Antibody Fv variants against a Mesorhizobium DUF982 protein

The target is a DUF982 domain-containing protein from Mesorhizobium.

Target sequence: MELHWFSPVVPVRTEKVGITLGVSNVETAAEELMKWPERGPKWNKAVQLCIDCFEDRASPQDVQKAFEEAAKEQGMLRSL

Starting Fv, numbered sequentially along each chain: VH: QITLKESGPTLVKPTQTLTLTCTVSGFSLRSYGVHWIRQPPGKALEWLGVIAPGGLLRYNAAFMSRLTITKDNSKNQVVLTMNNMDPVDTATYYCARTKNGPHAFAYWGQGTLVTVSS VL: DIQMTQSPSSLSASVGDRVTITCKASQDIKKHVAWYQQKPGKAPKLLIYDASKLQTGVPDRFSGSGYGTDFTFTISSLQPEDIATYFCQQTDTTEQTFGQGTKLEIK

This is the structural model for those sequences.
Amino acid sequence: MELHWFSPVVPVRTEKVGITLGVSNVETAAEELMKWPERGPKWNKAVQLCIDCFEDRASPQDVQKAFEEAAKEQGMLRSL
Amino acid sequence: QITLKESGPTLVKPTQTLTLTCTVSGFSLRSYGVHWIRQPPGKALEWLGVIAPGGLLRYNAAFMSRLTITKDNSKNQVVLTMNNMDPVDTATYYCARTKNGPHAFAYWGQGTLVTVSS
Amino acid sequence: DIQMTQSPSSLSASVGDRVTITCKASQDIKKHVAWYQQKPGKAPKLLIYDASKLQTGVPDRFSGSGYGTDFTFTISSLQPEDIATYFCQQTDTTEQTFGQGTKLEIK
Repeated sequence: MELHWFSPVVPVRTEKVGITLGVSNVETAAEELMKWPERGPKWNKAVQLCIDCFEDRASPQDVQKAFEEAAKEQGMLRSL
Repeated sequence: QITLKESGPTLVKPTQTLTLTCTVSGFSLRSYGVHWIRQPPGKALEWLGVIAPGGLLRYNAAFMSRLTITKDNSKNQVVLTMNNMDPVDTATYYCARTKNGPHAFAYWGQGTLVTVSS
Repeated sequence: DIQMTQSPSSLSASVGDRVTITCKASQDIKKHVAWYQQKPGKAPKLLIYDASKLQTGVPDRFSGSGYGTDFTFTISSLQPEDIATYFCQQTDTTEQTFGQGTKLEIK
């Protein structure tokens, strides 16, 4: 099965201190979203775009942008 | 070969909770969403909801207060739970998967008729 | 909430006839329409997707067309095995909606 890849990765924090996950596909983004406790507007948009992408109504790049915004909202986004 | 099969009780009393299981084969629940769709006797199909990769969920707004969809990727199972059943909920319940893209249900289970009566 | 209005609700035709069924969407859904055949006691079978693309294994006497809000499904030469109910479906959104169906009978 081919994943829905995007580039560059979206670096996010995990529950383990000092561990950064480089999210590079929609499937992984969806899994991370479901772990997050704060489900605000950016989270809801990212979830919808993941579903749209799986159903071929949106691109992986659309998801990448929305996922980054959700990570920011959650306080999970790593800075470069 | 892609298959889906619904299983669960066929008779439910009013106010009870319906639980149906969709068992899938030939594809990964990590890669494809599974939809639930029902058809009251002699009426149009009604889309109920979807559980997508990663466990993402969308529900038909008319049912979302009563409806829960869950899955177990390793068991190839998707579970529909619908609370507070009423005789108007009598229908054939299907699980289905899309083909790809914007999109049509190319793969259907055989369906299971659920009757809600005293 | 996108509504799909299908017509006619029933239709009787002879073997060899050309049959046409229409669906109208309550808003622009581009080409995002599918058509299904359903026989009594059976699950729906996909015939057409993306308004005009034929599903694998479906005979080419089945066809579809349209864009925007008005969609047409055609059987070019009706066969006895085509007795069924036919449904359209909008596929433009996650919350999917279906037409009421057209019951097709052979004279």

All structures and outcomes here are computed predictions that have not been tested by experiment.

The first variant combines heavy-chain P53E and G55Y in CDR-H2, where Pro53 rests against target Phe54 and Gly55 grazes target Met34. Predicted engagement of the target wanes, and the starting design remains the parent sequence. The variant has no reliable placement on the target. Either a charge beside an aromatic ring or added bulk in the loop could be responsible.

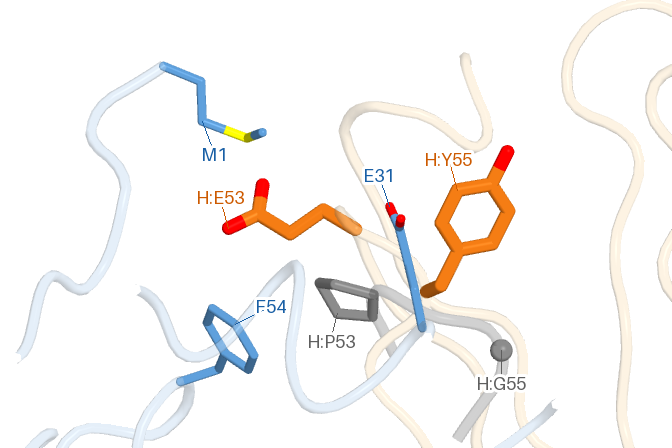
Heavy-chain P53E and G55Y with target Met1, Glu31 and Phe54, showing old side chains in gray, new ones in orange and target residues in blue. These views use one predicted model apiece and draw its polar contacts as dashes; the text goes by what most predictions agree on, which may be fewer bonds.

Heavy-chain L56F changes a CDR-H2 leucine nestled among the target's helical residues Ala30, Met34, Val47, Cys50 and Ile51. With L56F, the binder is expected to bind less tightly, so Leu56 stays. The new contacts are uncertain, but this hydrophobic patch probably fits a branched side chain better than a broad, rigid ring.

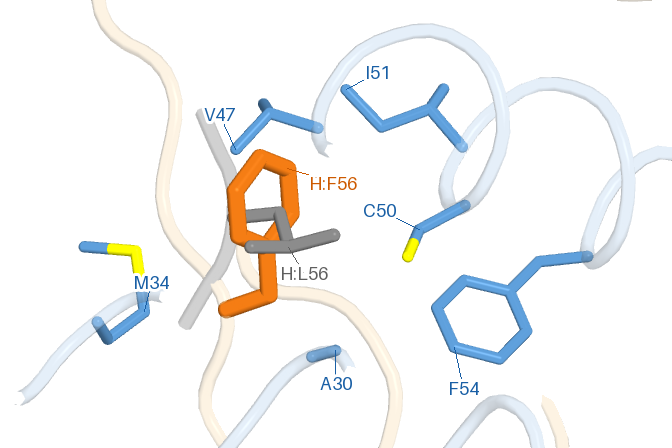
Heavy-chain L56F with target Ala30, Met34, Val47, Cys50, Ile51 and Phe54.

Heavy-chain N100R replaces a CDR-H3 asparagine that has no consistent target contact. Predicted binding is about unchanged relative to the parent sequence, and the mutation is not adopted. Arg100 forms a salt bridge with target Asp56, and heavy-chain Arg58 gains contact with target Val47, while light-chain Thr94 loses its hydrogen bond to target Arg57. These changes may cancel out.

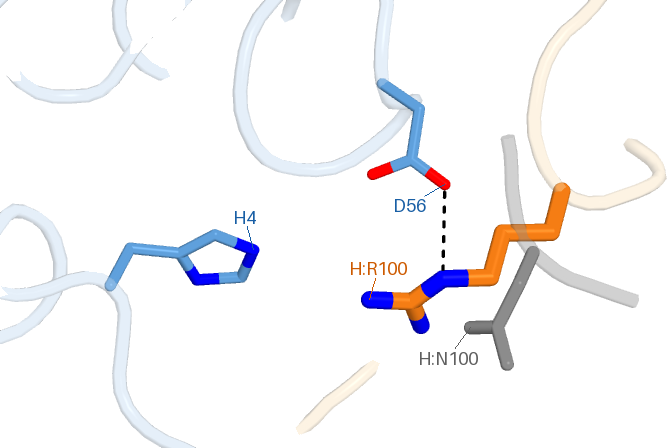
Heavy-chain N100R with target His4 and Asp56.

Heavy-chain R58D reverses the charge of a CDR-H2 arginine that hydrogen-bonds to target Gln48 and lies against Ile51. What R58D produces in the prediction is weaker binding, and it is dropped. No dependable complex emerges. Aspartate is probably too short to supply both the polar contact and the packing.

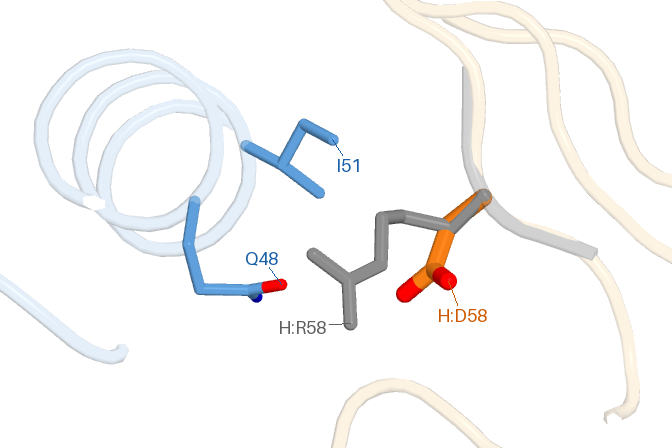
Heavy-chain R58D, overlaid on the parent's pose, with target Gln48 and Ile51.

Heavy-chain P53F comes paired with light-chain T94S. Pro53 contacts target Phe54, while Thr94, in CDR-L3, hydrogen-bonds to target Gln48 and Arg57. With both installed, the Fv is predicted to be an inferior binder, and neither is kept. Its position on the target is uncertain. Crowding at position 53 or loss of the threonine methyl could contribute, and the pair does not separate them.

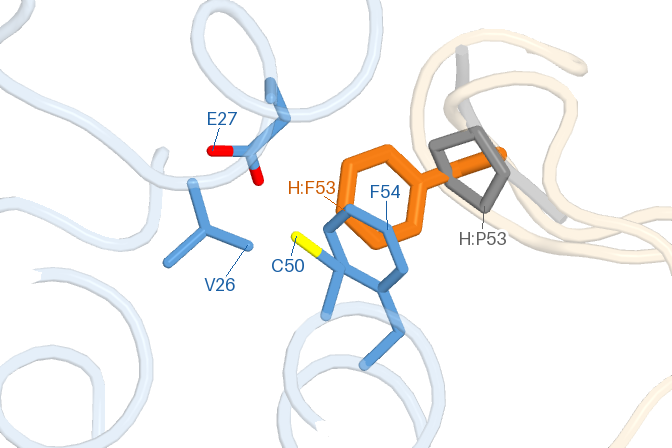
Heavy-chain P53F, overlaid on the parent's pose, with target Val26, Glu27, Cys50 and Phe54.

Heavy-chain P53W changes only the proline next to target Phe54. The model suggests that it leaves affinity lower than before, so Pro53 stays. The bound arrangement is unresolved. Tryptophan may be too large for the site, and it also gives up proline's restraint on the loop backbone.

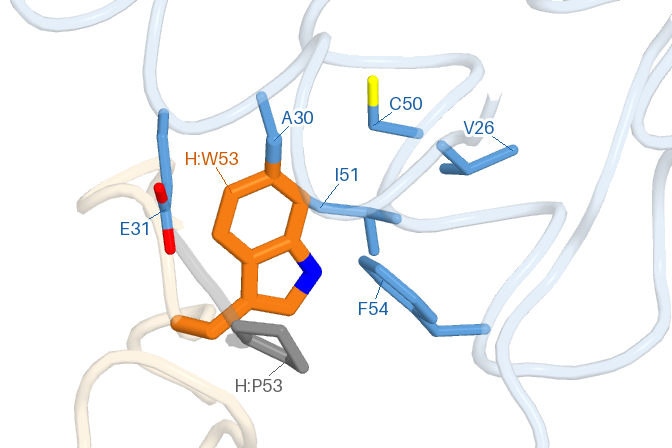
Heavy-chain P53W with target Val26, Ala30, Glu31, Cys50, Ile51 and Phe54.

Heavy-chain S31F replaces a CDR-H1 serine that sits against target Met1. Modelled engagement of the target intensifies, and S31F joins the parent sequence. Phe31 keeps the Met1 contact and also reaches target Leu3. The ring likely covers nonpolar surface at the target's N-terminus that a small, polar serine leaves exposed.

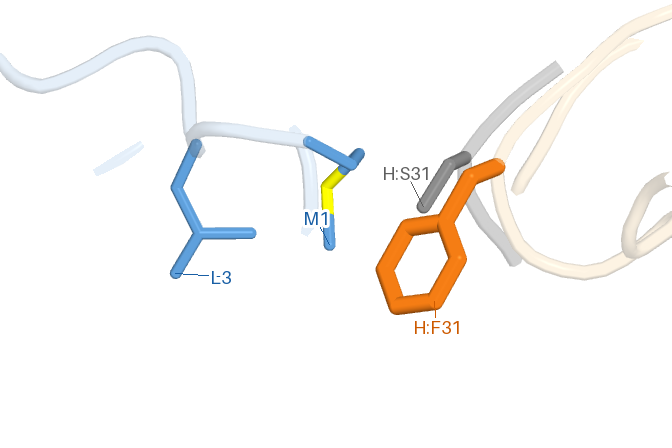
Heavy-chain S31F with target Met1 and Leu3.

Light-chain T93G removes a CDR-L3 side chain at a position that only brushes target Arg57. The binder is expected to bind far less tightly, and Thr93 is retained. The variant cannot be placed with confidence. So slight a contact does not explain the loss, though glycine may loosen the loop that presents light-chain Thr94.

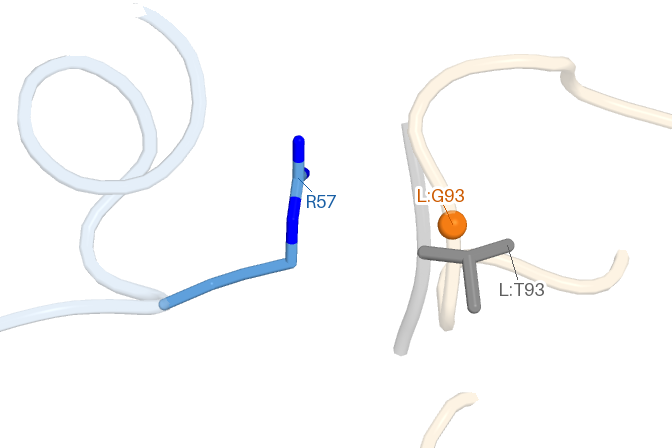
Light-chain T93G with target Arg57.

Heavy-chain V50R, in CDR-H2, is combined with light-chain T93D. The original residues make marginal contact with target Glu55 and Arg57, respectively. Predicted binding is greatly weakened relative to the parent sequence, and both are discarded. Although each new charge complements a nearby target residue, no reliable complex forms in the model. One or both original residues may be needed to support loop shape.

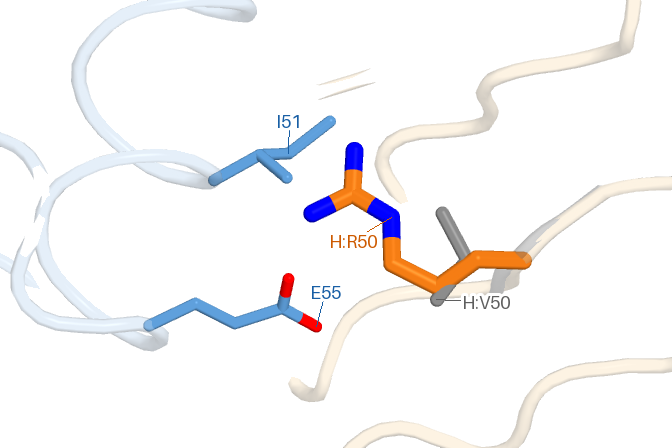
Heavy-chain V50R, overlaid on the parent's pose, with target Ile51 and Glu55.

Heavy-chain R58I replaces an arginine that, in the current parent, hydrogen-bonds to target Gln48 and the Asn44 backbone while lying along Gln48 and Ile51. What R58I produces is much weaker computed binding, so Arg58 stays. The new contacts cannot be assigned. Like aspartate, isoleucine lacks arginine's reach and side-chain hydrogen-bond donors, which could explain both results.

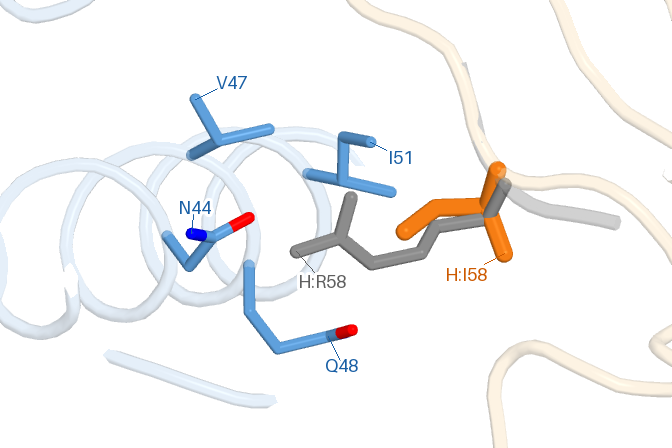
Heavy-chain R58I with target Asn44, Val47, Gln48 and Ile51.

Heavy-chain A52P alters a CDR-H2 alanine that just reaches target Ile51 and Phe54. With A52P installed, the Fv is predicted to be a far inferior binder, and the parent sequence stands. No clear binding mode appears. A proline directly before heavy-chain Pro53 may force the loop into an unsuitable shape.

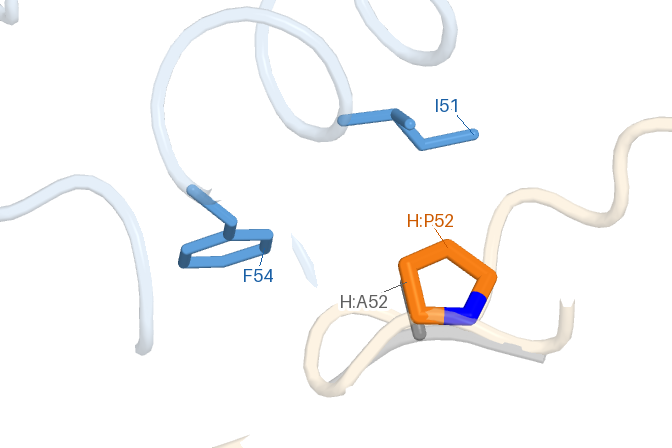
Heavy-chain A52P, overlaid on the parent's pose, with target Ile51 and Phe54.

Heavy-chain P53L puts a branched aliphatic side chain where proline meets target Phe54. The model suggests that it leaves affinity much lower than before, and it is set aside. The placement is again unreliable. Variants with acidic, aromatic and aliphatic replacements all fall behind, suggesting that proline's compact shape or backbone restraint matters here.

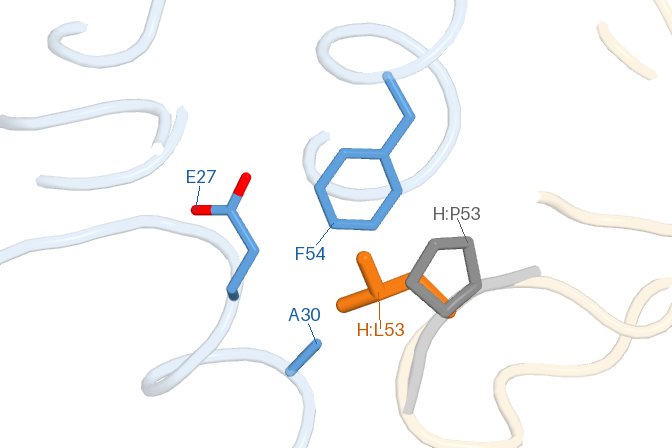
Heavy-chain P53L with target Glu27, Ala30 and Phe54.

Heavy-chain A52F puts an aromatic ring on the alanine that lightly contacts target Ile51 and Phe54. Predicted engagement intensifies sharply, and A52F enters the parent sequence alongside S31F. Phe52 packs against target Ile51, Phe54 and Glu55, probably filling space that alanine leaves empty without constraining the backbone as proline would. Nearby, light-chain Thr94 gains packing and a hydrogen bond with target Glu55. Heavy-chain His35 loses its bond to that glutamate, and heavy-chain Arg58 loses its bond to the target's Asn44 backbone and its packing against Gln48. The gains appear to outweigh these losses.

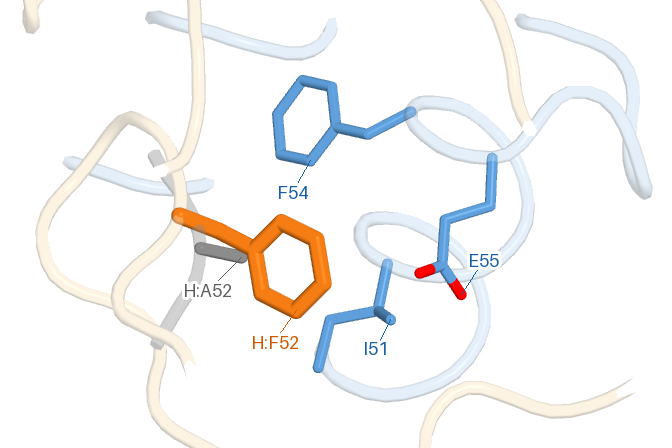
Heavy-chain A52F with target Ile51, Phe54 and Glu55.

Light-chain D92Q neutralizes a CDR-L3 aspartate in glancing contact with target Arg57. The binder is expected to bind about as tightly, and Asp92 is kept. Gln92 makes the same faint contact, suggesting that the charge here contributes little.

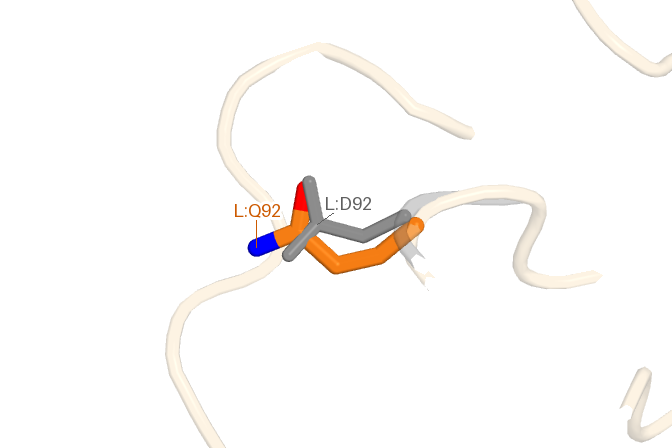
Light-chain D92Q, with no target residue near enough to be drawn.

Heavy-chain G54I and G101N change glycines in CDR-H2 and CDR-H3. Gly54 skims target Ala30, Glu31 and Met34, and Gly101 skims target Phe54 and Asp56. Predicted binding is greatly weakened relative to the parent sequence, so both glycines stay. The complex is poorly defined. Either site may lack room for a side chain or need glycine's backbone freedom, but the loss cannot be assigned to one.

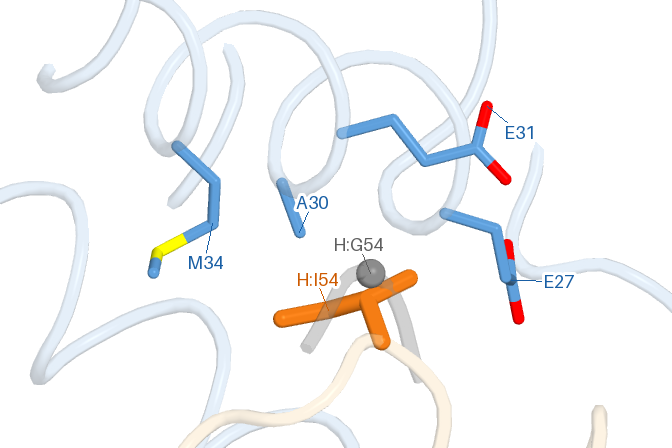
Heavy-chain G54I with target Glu27, Ala30, Glu31 and Met34.

Heavy-chain N100R is paired with light-chain Q96R in CDR-L3. Neither original residue contacts the target consistently. What the pair produces is tighter predicted binding, and both are carried forward. Arg96 forms a salt bridge with target Glu55, while Arg100 now lies against target Glu2. Heavy-chain Pro53 gains contact with target Glu27, and heavy-chain His103 gains a hydrogen bond to target Asp56. Added positive charge plausibly suits this acidic surface. The neutral result for N100R alone hints at a role for Q96R, but that result comes from a different parent, so neither mutation can take sole credit.

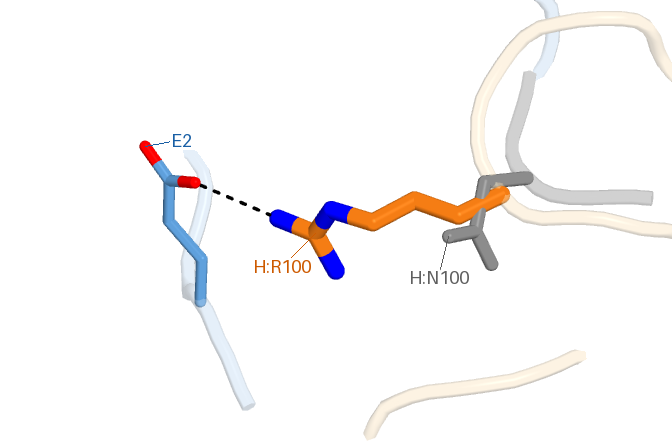
Heavy-chain N100R with target Glu2.

The best design overall carries heavy-chain S31F, A52F and N100R with light-chain Q96R. Its interface is confidently modelled, and it is predicted to bind far better than the starting Fv.

Final sequence: VH: QITLKESGPTLVKPTQTLTLTCTVSGFSLRFYGVHWIRQPPGKALEWLGVIFPGGLLRYNAAFMSRLTITKDNSKNQVVLTMNNMDPVDTATYYCARTKRGPHAFAYWGQGTLVTVSS VL: DIQMTQSPSSLSASVGDRVTITCKASQDIKKHVAWYQQKPGKAPKLLIYDASKLQTGVPDRFSGSGYGTDFTFTISSLQPEDIATYFCQQTDTTERTFGQGTKLEIK

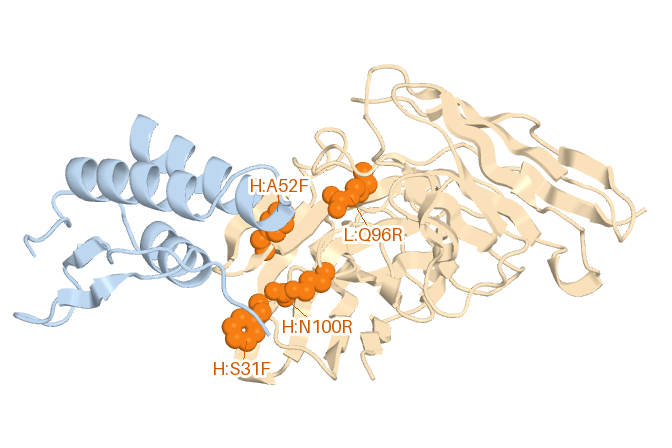
The whole final complex, with the target in pale blue, the binder in pale orange and side chains that differ from the start as orange spheres.

The predictions favor a binder whose CDR-H2 fits closely over the target's hydrophobic helical face. On the heavy chain, that means aromatic Phe52 against target Ile51 and Phe54, compact Pro53 beside target Phe54, aliphatic Leu56 in the patch around target Met34 and Val47, and long Arg58 hydrogen-bonding to target Gln48. Heavy-chain Phe31 extends the nonpolar contact to target Leu3.

Around this core, the predictions favor basic and hydrogen-bonding partners for the target's acidic residues. Heavy-chain Arg30 pairs with target Glu31, light-chain Thr94 and Arg96 meet target Glu55, and heavy-chain Arg100 and His103 reach target Glu2 and Asp56, respectively. A complementary charge alone does not ensure a gain. The predictions argue against replacing heavy-chain Pro53, shortening Arg58, making Leu56 aromatic or putting proline at position 52. They also favor keeping light-chain Thr93 and, on the weaker evidence of paired mutations, heavy-chain Val50, Gly54, Gly55 and Gly101, however little these residues touch the target.